User: I have a nanobody against the bacterial peptide methionine sulfoxide reductase MsrB.

Target: MDKIVKSDEEWRRELSPEAYRITRQHGTERPFSNDRFPKAPGTFRCVACGLPLFDAATKYDSGSGWPSFWKPLSEQVVEETEDRSLGMVRTEVHCARCESHLGHVFPDGPEPTGLRYCINGAALRFEPASESRT

Starting nanobody: QVQLVESGGGLVQAGGSLRLSCGASGTISSIHAFGWYRQASGKQRELVASIMRTGNPYYADSVKGRFTISRDNAKNTVYLQMNSLKPEDTAVYYCKAVVWESGEYNPYWGQGTQVTVSS

Modelled complex:
Amino acid sequence: MDKIVKSDEEWRRELSPEAYRITRQHGTERPFSNDRFPKAPGTFRCVACGLPLFDAATKYDSGSGWPSFWKPLSEQVVEETEDRSLGMVRTEVHCARCESHLGHVFPDGPEPTGLRYCINGAALRFEPASESRT
Amino acid sequence: QVQLVESGGGLVQAGGSLRLSCGASGTISSIHAFGWYRQASGKQRELVASIMRTGNPYYADSVKGRFTISRDNAKNTVYLQMNSLKPEDTAVYYCKAVVWESGEYNPYWGQGTQVTVSS
Repeated sequence: MDKIVKSDEEWRRELSPEAYRITRQHGTERPFSNDRFPKAPGTFRCVACGLPLFDAATKYDSGSGWPSFWKPLSEQVVEETEDRSLGMVRTEVHCARCESHLGHVFPDGPEPTGLRYCINGAALRFEPASESRT
Repeated sequence: QVQLVESGGGLVQAGGSLRLSCGASGTISSIHAFGWYRQASGKQRELVASIMRTGNPYYADSVKGRFTISRDNAKNTVYLQMNSLKPEDTAVYYCKAVVWESGEYNPYWGQGTQVTVSS
């Protein structure tokens, strides 16, 4: 995956303040604040670079208050990093192309993968399938 | 293809301990996550514990504080240390591995190992 490299100033100009804080500064949105996406077929893309990350068919209601997916579109669109903050081990997830922070993945998800990609809604842009067919 | 073999099951008195092991073999590039599931007679299979490649674990409420999951990534092996066992823990325990293959997460299951806890 070829990386997208931009200056911090360029990212600040292109992103909303909330998206910038979350994707570039490793922020976390409050639960139940940014999960107002349509329940329709489509693709969730990185808000910063537009890389396709998740298929709407993999989104489910985890009860956590964050958008949750049981797998990404492919292993190549996200990268995972160990996060040992607060004396516990978590797995941080970021966009493979622009390295924007997205959220974390947990092994308490549904079958078939058993994975829960817990993603900040402000890090995502939804593209409905009717628009992507063009 | 991935093959999983569980071991370490058996009969134990309540309050006792067992250690389950599950080794993965075959054509393996990386195992993303391991899980231990159990199925008591006449019941649905349930998740007991799981662990990410990074060591990030999950435990069902019924076993939290009593069971510990761990993995050895070099040996492609997952373990379940089961302490303070109760008769309610009696079940067939199954190992699961989730592997990236050809752009997909593919699950693999072991054949299971019986754990019986007598009162």

How does it sit?

Expert: Numbering each chain sequentially, CDR2 lies against target V89, T91 and V105 through D108. CDR3 reaches the target loops around K71 and T113, while CDR1 meets target E80 and L115. All structures and binding changes here are computed predictions, not observations.

User: Binder N56 touches target V89 and hydrogen-bonds to the target's V105 backbone. Does N56→T enhance binding?

Expert: No, it reduces predicted binding. Threonine keeps the V89 contact but loses the hydrogen bond, and binder Y105 loses its bond to target Y117. Those losses may explain the drop.

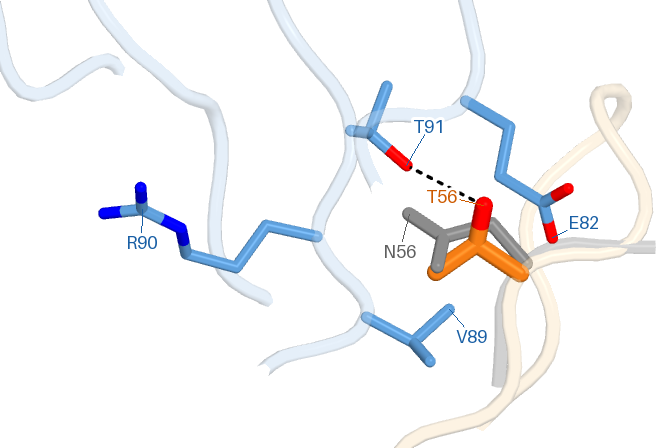
N56→T near target V89 and T91, with the old binder overlaid on the new pose; old side chains are gray, new ones orange and target residues blue. In every panel, a dashed line is a polar contact in that particular model; the description keeps to bonds found in a majority of the models.

User: Binder S50 hydrogen-bonds to the target's P107 backbone, Y58 rests on target P107 and D108, and G103 grazes target S74. Is S50→D with Y58→N and G103→S worth pursuing?

Expert: No, it is predicted to bind far worse, and no reliable pose emerges. Aspartate may be unwelcome near target D108, but the substitutions cannot be separated.

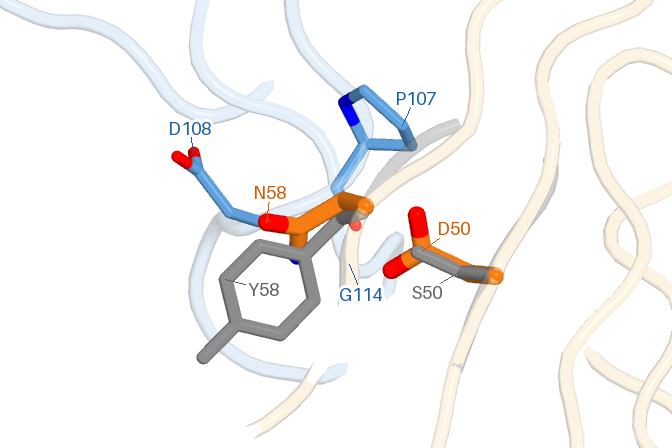
S50→D and Y58→N overlaid on the earlier pose, near target P107 and D108.

User: Binder M52 contacts target V105, P107 and L115, V98 touches target T113, and N56 sits as before. Does the nanobody bind better with M52→L, N56→T and V98→P?

Expert: Yes, better in the prediction, so this becomes the baseline. L52 lies against target T91, V105 and P107, and P98 keeps the T113 contact. T56 now hydrogen-bonds to target T91 and the V89 backbone. Since N56→T alone loses ground, its companions probably supply the gain or change how threonine fits.

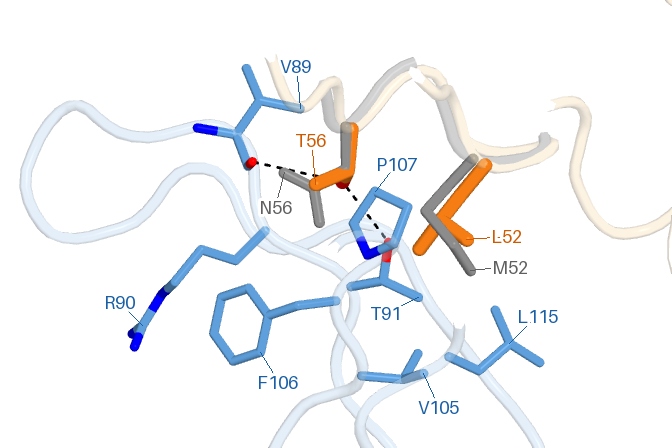
M52→L and N56→T among target V89, T91, V105 and P107.

User: Given L52's contacts with target T91, V105 and P107, would L52→H be a stronger or weaker candidate?

Expert: Much weaker, the prediction suggests. Histidine reaches the same residues, but its polar ring probably suits this largely nonpolar patch poorly. Binder H32 and Y105 also lose touch with target L115.

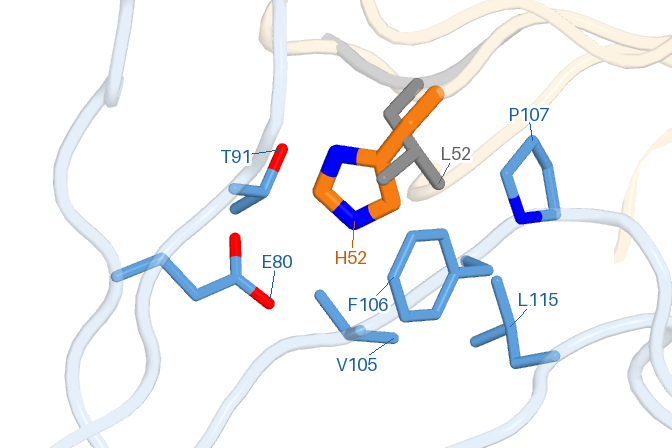
L52→H beside target T91, V105 and P107.

User: Binder T54 hydrogen-bonds to target T91, which L52 also touches. With L52→P and T54→Q, would you call the result stronger or weaker?

Expert: Far weaker, as modelled, with no dependable pose. Proline could distort CDR2 and glutamine may be too long for the T91 bond; either could be responsible.

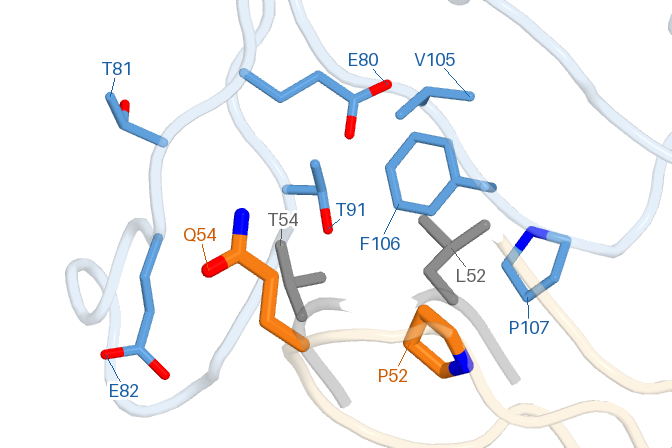
L52→P and T54→Q near target T91, V105 and P107.

User: Binder H32 hydrogen-bonds to target E80 and touches L115, while Y105 lies against target K71, T113 and L115. Can H32→L with Y105→L be regarded as beneficial?

Expert: Yes, the pair is predicted to help and joins the baseline. L32 only brushes the target, and L105 keeps target K71 and T113. Binder R53 gains a salt bridge to target E80, and W100 reaches target P72. Removing the rings may let these neighbors settle, though neither substitution earns individual credit.

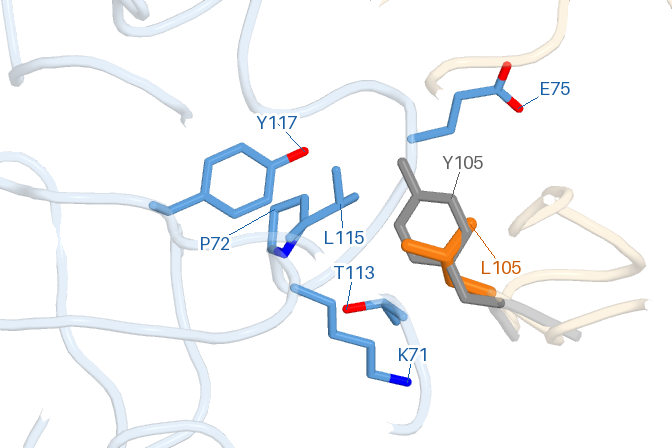
Y105→L near target K71, T113 and L115.

User: Binder R53 now pairs with target E80. Does R53→S enhance binding?

Expert: No, predicted binding falls. Serine makes no lasting target contact, presumably because it lacks arginine's reach and positive charge.

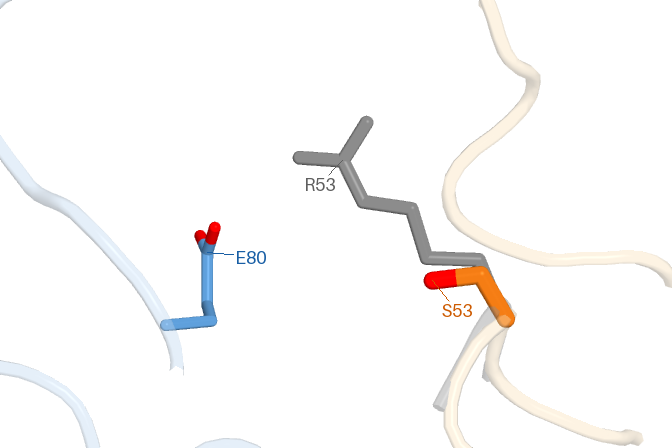
R53→S opposite target E80.

User: Binder S50 bonds to the target's P107 backbone, and T56 to target T91. Is S50→W with T56→M worth pursuing?

Expert: No, it is expected to bind far worse. W50 covers target V105, F106, P107 and L115, and M56 touches target E82, V89 and R90. However, both hydrogen bonds vanish, and binder L52 loses target V105 through P107. The added bulk may displace better-fitting contacts.

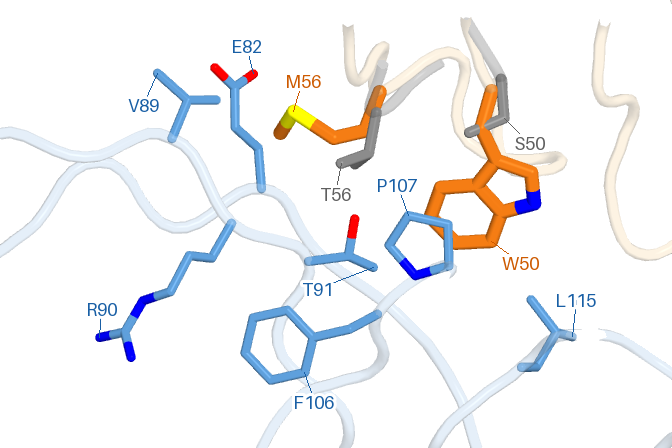
S50→W and T56→M near target V89, F106 and P107, with the old binder overlaid on the new pose.

User: Binder Y58 rests on target P107 and D108, and W100 on target P72, S74 and E75. Is binding better with Y58→N and W100→F?

Expert: No, far worse in the prediction. Both replacements keep their partners, but smaller side chains probably cover them less fully. Binder S50 also packs less against target P107, and L52 loses target T91.

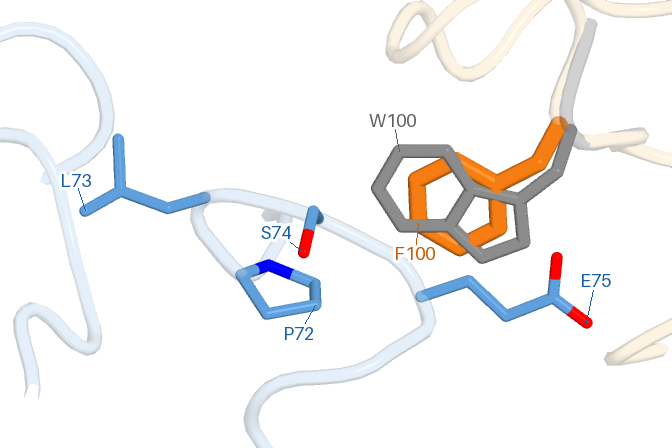
W100→F against target P72, S74 and E75.

User: The binder's own P107, in CDR3, touches target P112. Would P107→M be a stronger or weaker candidate?

Expert: Neither; it is predicted to be about equivalent, so proline stays. Methionine touches target P112 and T113, and gains elsewhere appear to offset losses such as binder Y58's contact with target D108.

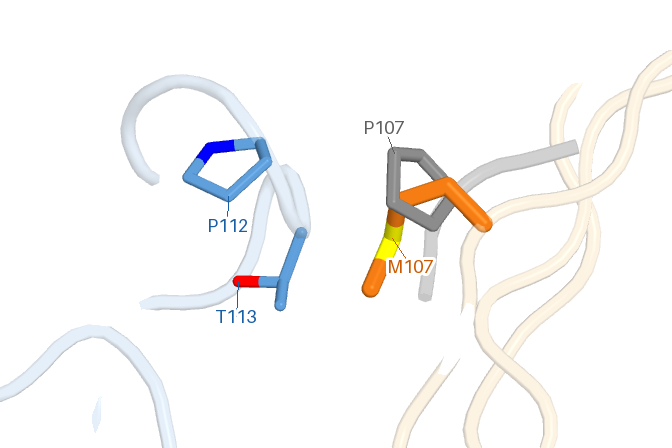
Binder P107→M beside target P112 and T113.

User: Binder K96 hydrogen-bonds to the target's P112 backbone, and P98 touches target T113. Would K96→N with P98→I make a stronger or weaker binder?

Expert: Weaker, as computed. I98 keeps the T113 contact, but N96 has no stable partner, perhaps being too short. A new salt bridge from binder R45 to target E111 apparently fails to compensate.

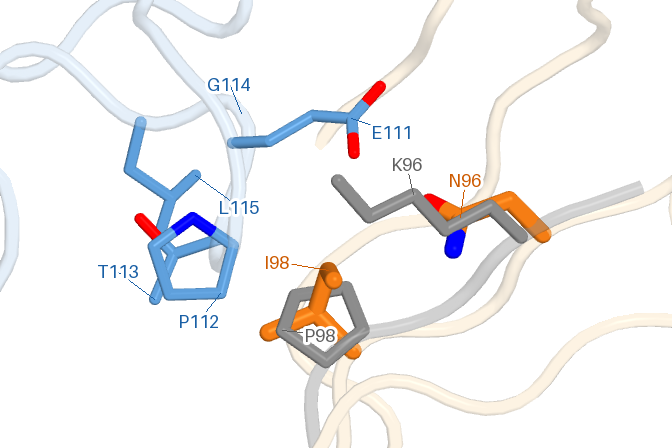
K96→N and P98→I along the target loop from E111 to L115.

User: Binder W100 lies on target P72, S74 and E75. Can W100→R be regarded as beneficial?

Expert: No, it is predicted to be highly detrimental, leaving no trustworthy pose. Although target E75 offers an opposite charge, this site seems to need the broad ring.

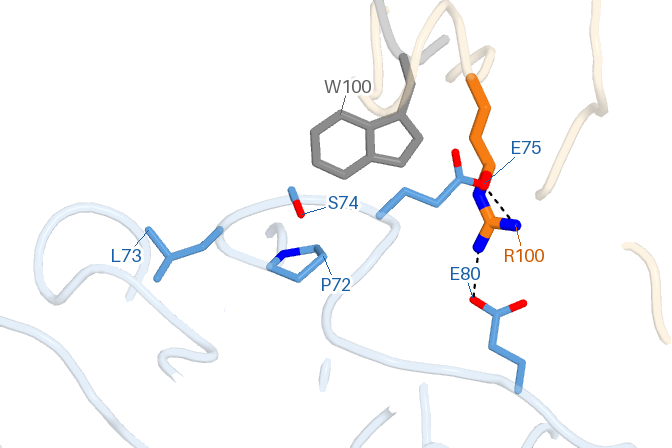
W100→R near target P72, S74 and E75.

User: Binder A33 just skims target L115. Does A33→D enhance binding?

Expert: No, predicted binding drops sharply and the pose becomes uncertain. Placing a charge beside a nonpolar leucine is probably costly.

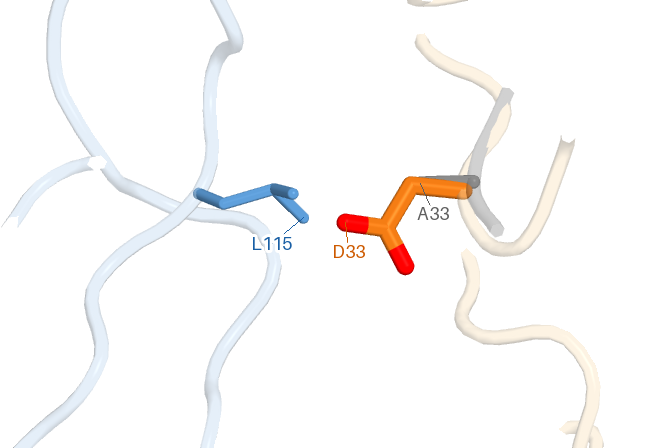
A33→D overlaid on the earlier pose, beside target L115.

User: Binder Y58 covers target P107 and D108, and binder P107 meets target P112. Is Y58→V with P107→H worth pursuing?

Expert: No, it is modelled to bind far worse. V58 keeps its partners and H107 adds a hydrogen bond to the target's P112 backbone, but binder S50 loses its own backbone bond. Removing the tyrosine ring may contribute, though the pair leaves that unresolved.

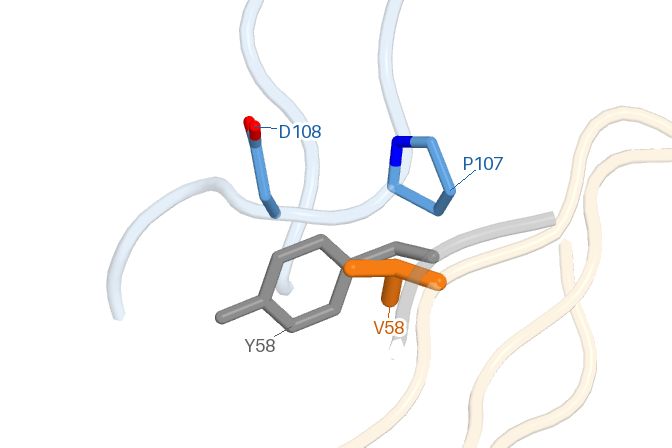
Y58→V against target P107 and D108.

User: Binder S50 bonds to the backbone of target P107, a residue that I51 scarcely reaches. Is binding better with S50→D and I51→Y?

Expert: No, it is predicted to be far worse, without a credible pose. Both candidates carrying D50 behave this way, which casts suspicion on aspartate facing a backbone carbonyl, although neither isolates it.

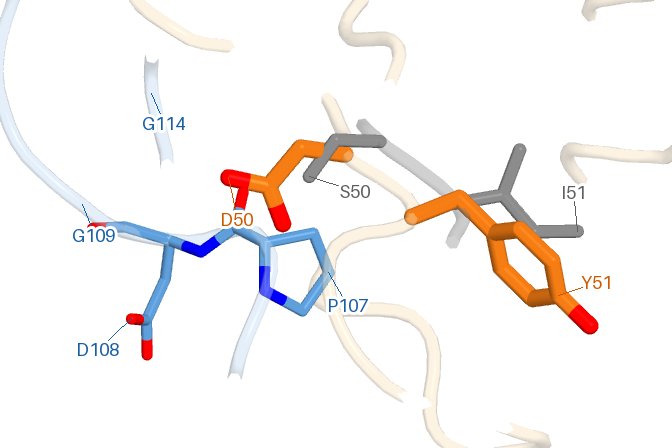
S50→D and I51→Y overlaid on the earlier pose, near target P107 and D108.

User: With binder Y58 resting on target P107 and D108, would Y58→K be a stronger or weaker candidate?

Expert: Weaker, by the prediction. Lysine touches both but forms no salt bridge with D108. As with asparagine and valine, the likely shortcoming is the lack of an aromatic face against the target's proline.

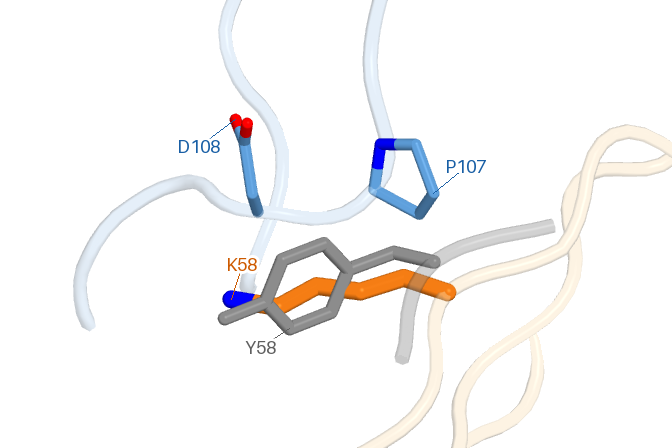
Y58→K beside target P107 and D108.

User: In the baseline, binder L52 contacts target T91, V105, F106 and P107. Would L52→S give a stronger or weaker binder?

Expert: Far weaker, as modelled. Serine keeps only target P107, and binder T56 loses its bond to target T91. A small polar residue presumably leaves the patch unfilled.

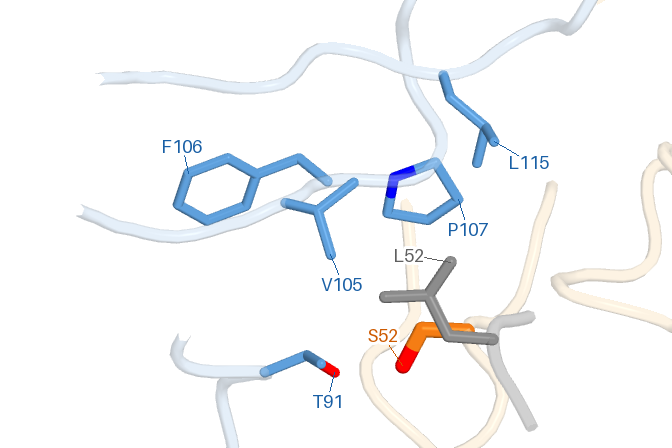
L52→S facing target T91, V105, F106 and P107.

User: Binder F34, in CDR1, has no consistent target contact. Can F34→M be regarded as beneficial?

Expert: Yes, it is predicted to be beneficial and enters the baseline. Methionine makes no steady contact either, but binder L32 settles against target E80 and L115, and T56 bonds to the target's V89 backbone. The effect is probably indirect, perhaps through internal packing that repositions the loops.

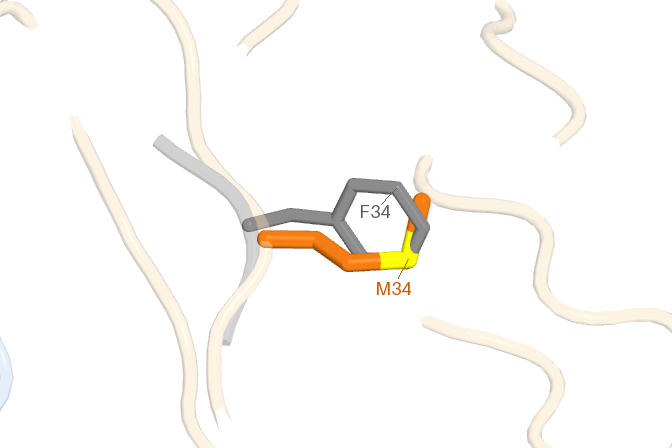
F34→M, with no target residue close enough to be drawn.

User: Which design is best overall?

Expert: The one carrying H32→L, F34→M, M52→L, N56→T, V98→P and Y105→L. It is predicted to bind far better than the start, with a confidently modelled interface.

Its sequence: QVQLVESGGGLVQAGGSLRLSCGASGTISSILAMGWYRQASGKQRELVASILRTGTPYYADSVKGRFTISRDNAKNTVYLQMNSLKPEDTAVYYCKAPVWESGELNPYWGQGTQVTVSS

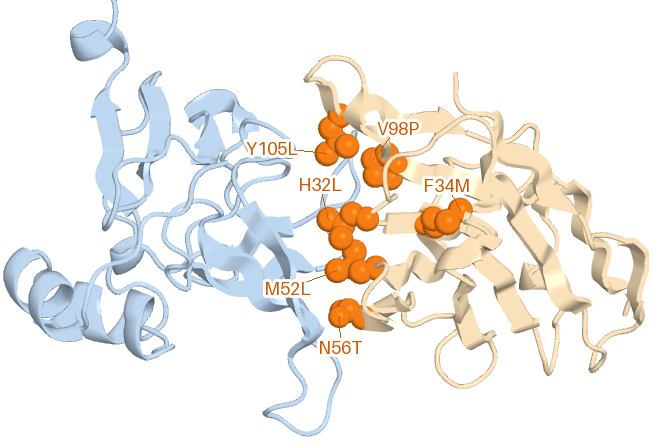
The final complex, with the target pale blue, the binder pale orange and side chains that differ from the start as orange spheres.

User: What does this target want from a binder?

Expert: The predictions favor a CDR2 with leucine at 52 on the patch formed by target T91, V105, F106 and P107. Around it, they favor a small, uncharged residue at 50, arginine at 53 for target E80, and tyrosine at 58 over target P107. Threonines at 54 and 56 bond to target T91, though T56 appears only in an improved design alongside other substitutions.

In CDR3, they favor tryptophan at 100 against target P72, S74 and E75, and probably lysine at 96 for the target's P112 backbone. Binder E104 pairs with target K71 but is never varied. Leucines at 32 and 105 help as a pair, and methionine at 34 seems to help from behind the interface.

They argue against polar residues at binder position 52, aspartate at 33 and probably 50, added bulk at 50 and 56 together, and trading the rings at 58 or 100 for positive charges.